The target was phosphoglycolate phosphatase from Gammaproteobacteria, an enzyme that removes the phosphate from 2-phosphoglycolate. The site on it combined helices and loops, with a hydrophobic patch bordered by polar and charged side chains.

Target sequence: MSLFEGWPDLVCFDLDGTLIDSVPDISKALDIALQSVGAAKAGEERARAWVGFGSSKLVSQALEWSGISIDTHESCHSAFLKAYFESVSENTTLYPNVEALLKAFKYNGVPMALITNKPSVFVKPILEHFGLSDYFSWQLGGDTLEEKKPSPVPLLHCSESIEAAPERCLMIGDSVADARAAQAANFKSVLVSYGYNHGIELSTLNPDVVIDDLAELLM

Starting binder, a nanobody (VHH): QVQLQESGGGLVQPGGSLRLSCAASGSISSNSAFGWYRQTPGNQRELVATIVVEDVTKYADSLKGRFTISRENAENTVYLQMNSLKPEDTAIYYCKYENLDDSFGGVGYWGQGTQVTVSS

Folding the sequences together gives this model.
Amino acid sequence: MSLFEGWPDLVCFDLDGTLIDSVPDISKALDIALQSVGAAKAGEERARAWVGFGSSKLVSQALEWSGISIDTHESCHSAFLKAYFESVSENTTLYPNVEALLKAFKYNGVPMALITNKPSVFVKPILEHFGLSDYFSWQLGGDTLEEKKPSPVPLLHCSESIEAAPERCLMIGDSVADARAAQAANFKSVLVSYGYNHGIELSTLNPDVVIDDLAELLM
Amino acid sequence: QVQLQESGGGLVQPGGSLRLSCAASGSISSNSAFGWYRQTPGNQRELVATIVVEDVTKYADSLKGRFTISRENAENTVYLQMNSLKPEDTAIYYCKYENLDDSFGGVGYWGQGTQVTVSS
């Protein structure tokens, strides 16, 4: 791996758009919520274009698209949260080579952290569903610490607890929040091209590398 | 700012019942999650039960239907009804609040905990 002369001292991972494709379940919950307020289903393609900015924003964009009054936002958002909590992982899938990469880091004694802005109430059942909980020494949701990405705080929390120098630490993510958190923490950064990037040219976010497949990190 | 106050803990004999309360004050969102967690010495906090919004609940499998979480919407109070208590249930019980209404999430808030002791 060209970013390091061997293995990093710490690897931090985003969840949605990096390790898992969560859009199918988010879309299902969004469509249930839209129907509860009399709107048509948005469908997975529209939901995929809207994810990545939190569920309140997702519902606002869907209501705007549907032409339903923003006055229904609170009830629609409640319906979304309930539907998503009931089915967080039924149609969610791992991206290619996730397990192979996690196993390689574990075999080589590299500590790993999950660092997501997703609320922790949704994170735990997802990790349990995929059997991934034991790979991560830290599982930080958006609510776990006083600050979340793009703040460097969650990254530094992990590196400082094991006294790892930031330049020996890696952040792997798919979004602006991941790139900015890594930059502010002085971590190396990888952005995956397959995530939720909304058509942004990822190189403009100044990551150390952009990859199309996690297996590229094993070379 | 959110503040959580747990109450209802105490000493109880095996087979007994307790009802824990968590009174939430401050800027409480209706689009929120509350959880009860418990902690024994030397262990991490363990999730006991979660309630999302007003009525969608999940429970730790190990509780075998003995505990019930509920929420009083008008007063922002969350309860944990604990029945058929066992010595293994001895722990500090914590309430957690999480605002789900924020695009990049709100900070989670914890109460100070209430001790439950089940002894023969």

Numbering runs sequentially along each chain, with no antibody scheme, and residues belong to the binder unless marked as the target's. All structures and binding effects were computed, and none was measured.

In the starting model, CDR1 met target E74, H77 and S78, CDR2 covered target L81, K82 and F85, and CDR3 reached across target P119 to the target loop bearing D143. Each design was made from the incumbent, the best design so far, and compared with it.

## Design 1: D101I

D101I, in CDR3, scored far below the starting nanobody and was dropped. The aspartate had only grazed target S56 and H77. The isoleucine's backbone formed a hydrogen bond to target S56, while N31 lost one to target S78. These small changes did not explain so large a fall.

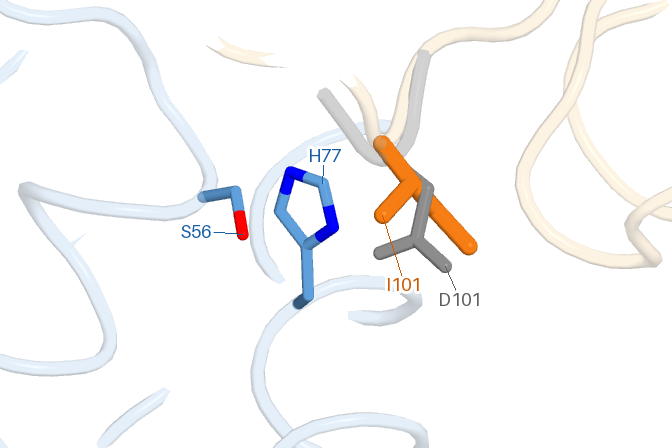
D101I beside target S56 and H77, with the old side chain in gray, the new one in orange and target residues in blue. Each close-up shows one of several predicted models, with close polar atoms joined by dashes; only those that persist from model to model count as bonds in the text.

## Design 2: F104R

With F104R in CDR3, predicted binding was stronger, and this design became the incumbent. The backbone hydrogen bond from F104 to target K148 disappeared, and arginine found no lasting partner. The gains lay elsewhere: E98 bonded to the backbone of target V121, D102 settled against target S55, and V107 met target L145. The mutation may have acted indirectly, by changing how the loop sat.

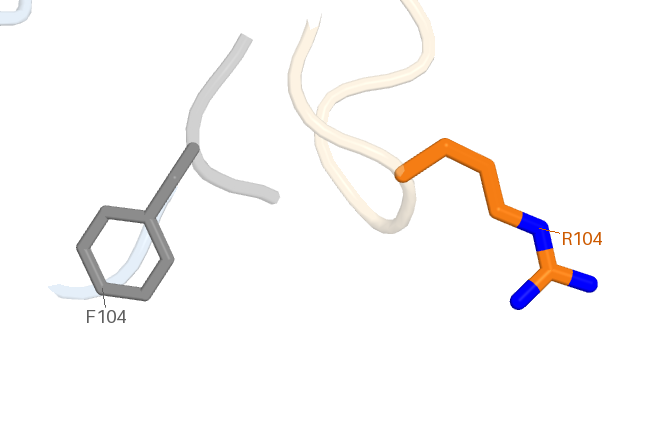
F104R, with the old binder laid onto the new pose and no target residue near enough to draw.

## Design 3: L100V

The CDR3 mutation L100V was expected to hurt binding greatly and was not kept. Leucine had nestled among target L81, P119, V121 and F122, whereas the valine variant could not be placed reliably. Valine is shorter and branches nearer the backbone, so it probably could not fill this hydrophobic patch.

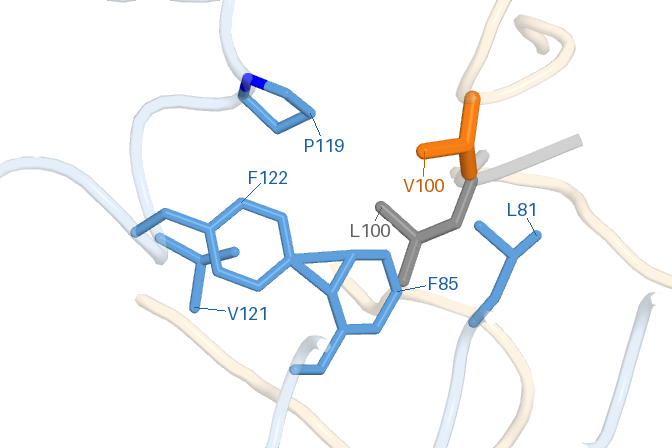
L100V among target L81, F85, P119, V121 and F122.

## Design 4: D102N

D102N, also in CDR3, scored below the incumbent. Aspartate had rested against target G54 and S55, hydrogen-bonding to target S55 and to the backbone of target S55 and S56. Asparagine only brushed the area, and V107 lost contact with target L145 and E146. Backbone NH groups at the start of a helix often welcome a carboxylate, which may explain why the neutral amide was a poorer match.

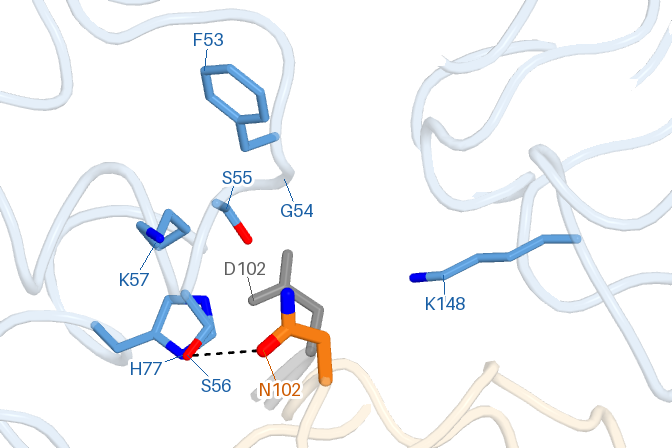
D102N near target F53, G54, S55, S56 and K148.

## Design 5: G108S

Predicted binding strengthened with G108S in CDR3, and the mutation was carried forward alongside F104R. Glycine had held target D143 through a single kind of interaction, a hydrogen bond between backbones. Serine preserved it while adding a hydrogen bond and close contact to the same residue, although V107 slipped off target L145. A small hydroxyl donor seemed well suited to this acidic neighbor.

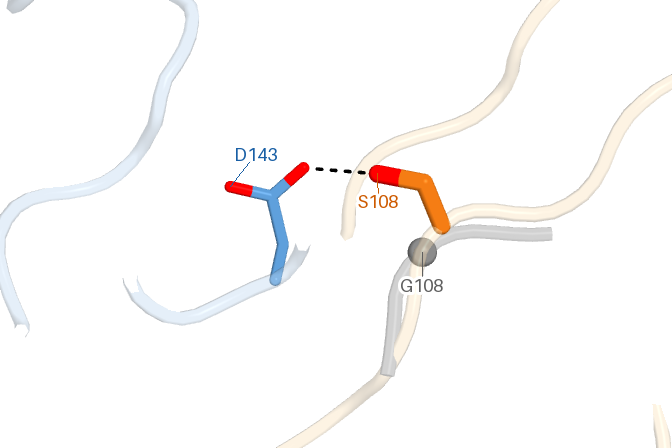
G108S beside target D143.

## Design 6: S30D and N31E

Together, the CDR1 mutations S30D and N31E scored far below the incumbent. S30 had hydrogen-bonded to target E74, while N31 had bonded to target H77 and S78 and touched target L81. The variant had no dependable modelled position. Repulsion from target E74 was a plausible cause, but the effects of the two new acids could not be separated.

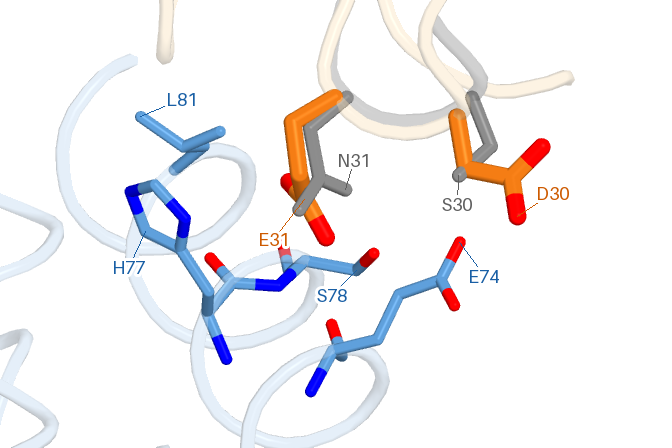
S30D and N31E overlaid on the earlier pose, with target E74, H77, S78 and L81.

## Design 7: S108D

S108D made predicted binding much weaker, so serine stayed at this CDR3 position. Serine had hydrogen-bonded to target D143, and with aspartate no convincing complex emerged. The mutation exchanged a hydrogen-bond donor for a negative charge next to another carboxylate, probably turning attraction into repulsion.

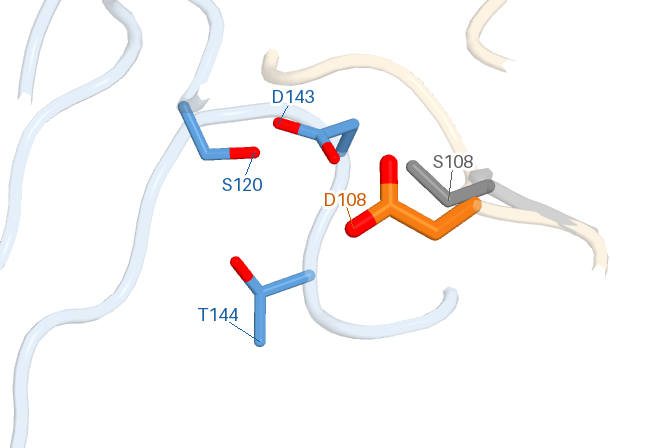
S108D overlaid on the earlier pose, with target S120, D143 and T144.

## Design 8: V56Y

In CDR2, V56Y scored far below the incumbent. Valine had lain against target K82, F85 and E86, but the tyrosine variant's placement was uncertain. The aromatic ring was likely too bulky for a position so close to the helix.

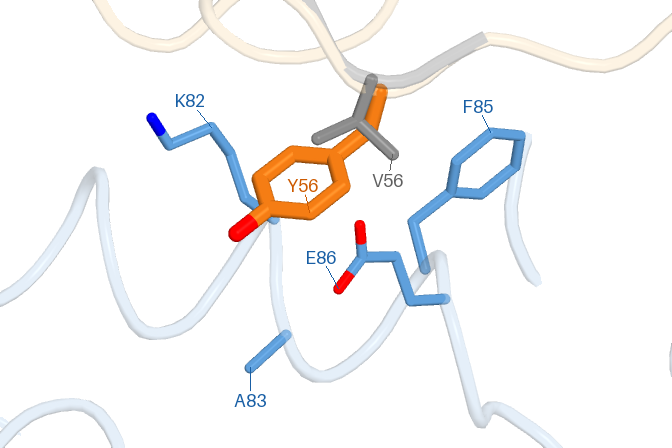
V56Y overlaid on the earlier pose, with target K82, A83, F85 and E86.

## Design 9: S103I

S103I, in CDR3, was expected to hurt severely and was discarded. Both serine and isoleucine made only glancing contact with target S56. Farther away, however, K96 lost its salt bridge to target D143, and V52 parted from target L81. A larger, branched side chain may have shifted the loop and disturbed the wider interface.

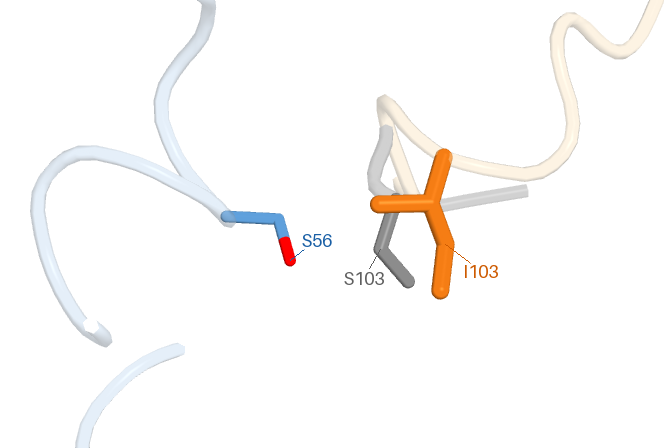
S103I beside target S56.

## Design 10: S29Y and V107R

The pairing of S29Y in CDR1 with V107R in CDR3 scored above the incumbent and replaced it. Position 29 had no persistent target contact before or after. At 107, valine had simply touched target E146, whereas arginine formed a salt bridge with it and also lay against target D143. A positive charge beside this acidic loop offered the likelier explanation, though neither mutation was tested alone.

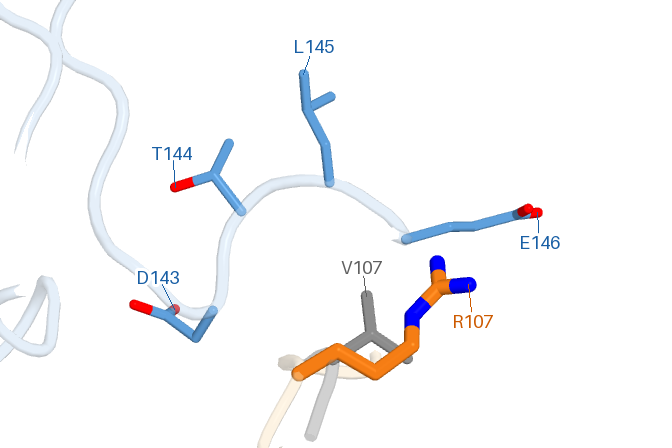
V107R beside target D143, T144, L145 and E146.

## Design 11: V52Y

Predicted binding was far weaker with V52Y in CDR2. Valine had fitted against target L81, K82 and F85, and tyrosine left the binder without a well-defined position. This part of the interface probably had too little room for a large ring, despite its hydrophobic character.

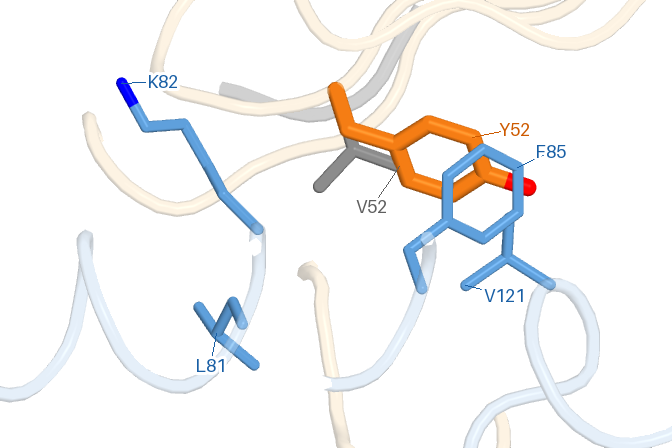
V52Y overlaid on the earlier pose, with target L81, K82, F85 and V121.

## Design 12: E54D

E54D, in CDR2, scored about level with the incumbent, which was retained. Glutamate and aspartate each formed a salt bridge with target K82. The flexible lysine could apparently accommodate either length of acidic side chain.

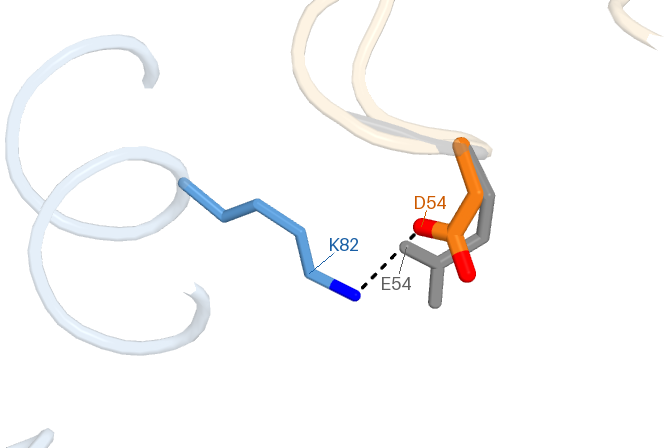
E54D beside target K82.

## Design 13: N31L

The CDR1 mutation N31L left predicted binding essentially unchanged and was not adopted. Asparagine had hydrogen-bonded to target S78 and touched target S78 and L81. Leucine gave up the bond but extended its contact to target E74 and H77. Meanwhile V52, V53 and L100 lost touch with target L81, S78 and F122, respectively, so gains and losses may have cancelled.

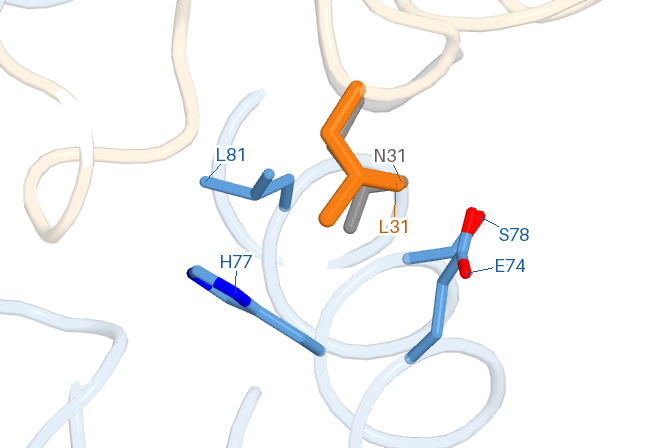
N31L among target E74, H77, S78 and L81.

## Design 14: V53E

V53E, in CDR2, was expected to hurt binding greatly. Valine had leaned on target S78 and K82, and the glutamate variant yielded no trustworthy arrangement. A nearby lysine did not guarantee a useful salt bridge: E54 and D55 already engaged target K82, and another acid may have crowded like charges together while removing a nonpolar contact.

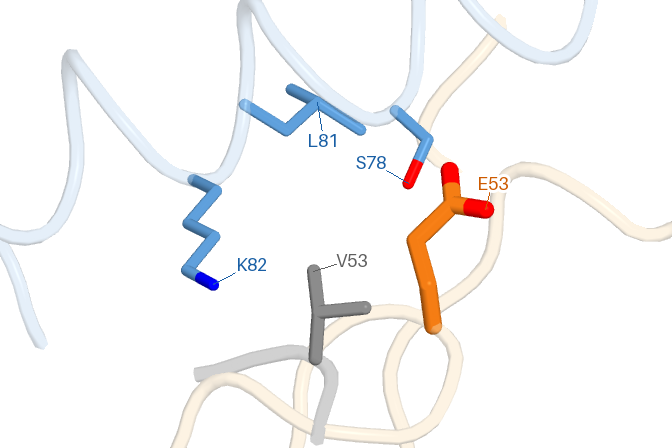
V53E near target S78, L81 and K82.

## Design 15: V56T

With V56T in CDR2, the design scored about the same, and the incumbent stood. Threonine kept valine's contacts with target K82 and E86 but lost target F85, while framework residue L47 gained contact with target K124. Threonine resembles valine in shape, so the contrast with tyrosine suggested that size mattered more here than strict hydrophobicity.

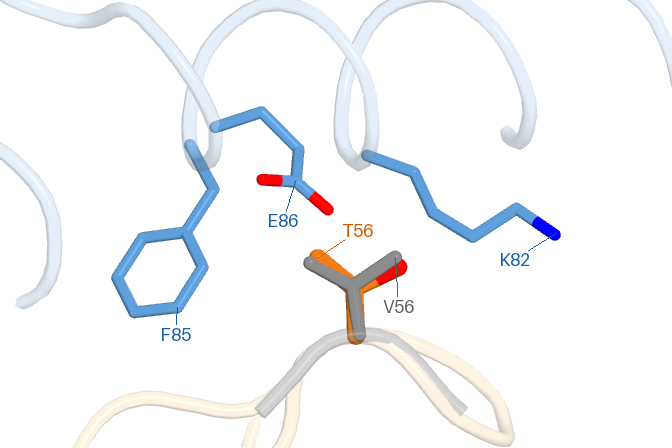
V56T beside target K82, F85 and E86.

## Design 16: E54W

E54W scored far below the incumbent. The CDR2 glutamate had paired with target K82, and the tryptophan variant could not be positioned with any certainty. Since aspartate had been tolerated, the lost charge was a likely cause, though added bulk could also have contributed.

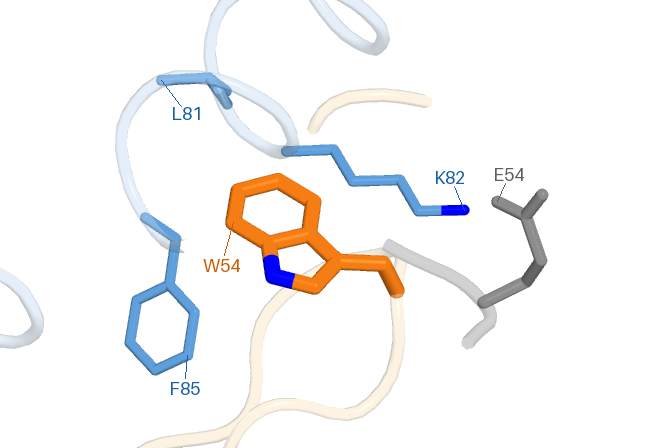
E54W near target L81, K82 and F85.

## Design 17: L100M

Predicted binding was much weaker with L100M in CDR3, and leucine was kept. Methionine still reached target L81, V121 and F122 but missed target P119. A33, V52 and S108 also lost close contact with target V121, K82 and D143, respectively. Together with the valine result, this suggested that the patch favored leucine's particular shape.

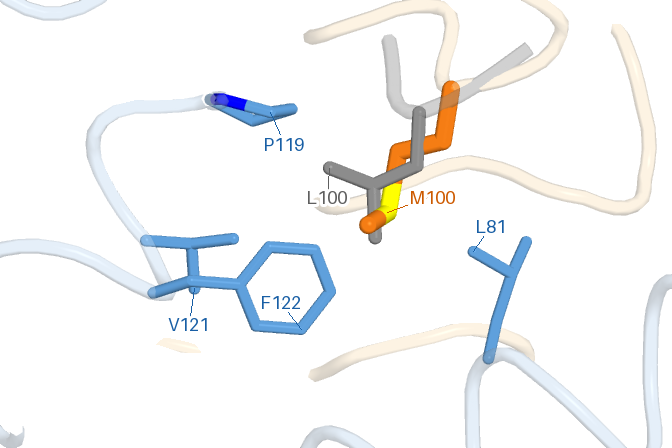
L100M among target L81, P119, V121 and F122.

## The final design

The best design overall was design 10, which carried S29Y, F104R, V107R and G108S. It scored far above the starting nanobody, and its interface was predicted with confidence.

Final sequence: QVQLQESGGGLVQPGGSLRLSCAASGSIYSNSAFGWYRQTPGNQRELVATIVVEDVTKYADSLKGRFTISRENAENTVYLQMNSLKPEDTAIYYCKYENLDDSRGGRSYWGQGTQVTVSS

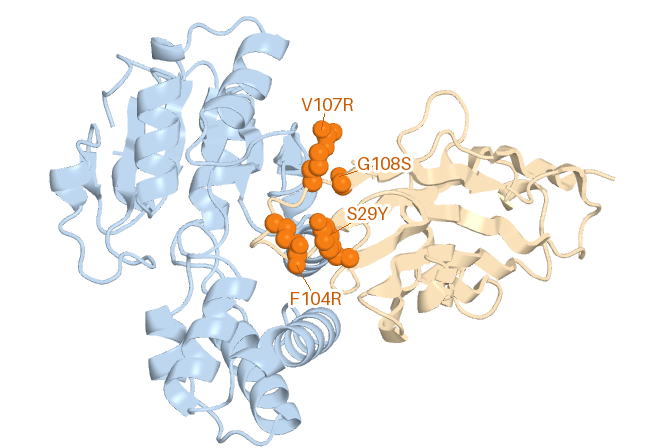
The final complex, with the target in pale blue, the binder in pale orange and side chains that differ from the start as orange spheres.

## What the predictions favored

At the hydrophobic patch, the predictions favored a close fit: leucine at 100 against target L81, P119, V121 and F122, and compact side chains at 52, 53 and 56 along the target helix bearing K82 and F85. Valine served at all three, and threonine was tolerated at 56.

Around that patch, they favored complementary charges and hydrogen bonds. Acids at 54 and 55 paired with target K82, and aspartate at 102 suited target S55 and S56. The target's acidic D143 and E146 were met by K96, R107 and the small donor S108, while E98 bonded to the backbone of target S120 and V121. In CDR1, neutral residues served near target E74, with serine at 30 and asparagine or leucine at 31.

The changes to avoid, by these predictions, were large aromatics at 52, 54 or 56, acids at 53, at 108 or at 30 and 31 together, and even conservative replacements of L100 or D102. CDR3 positions with little direct contact also mattered: at 101, 103 and 104, polar or charged residues scored above the hydrophobic alternatives examined.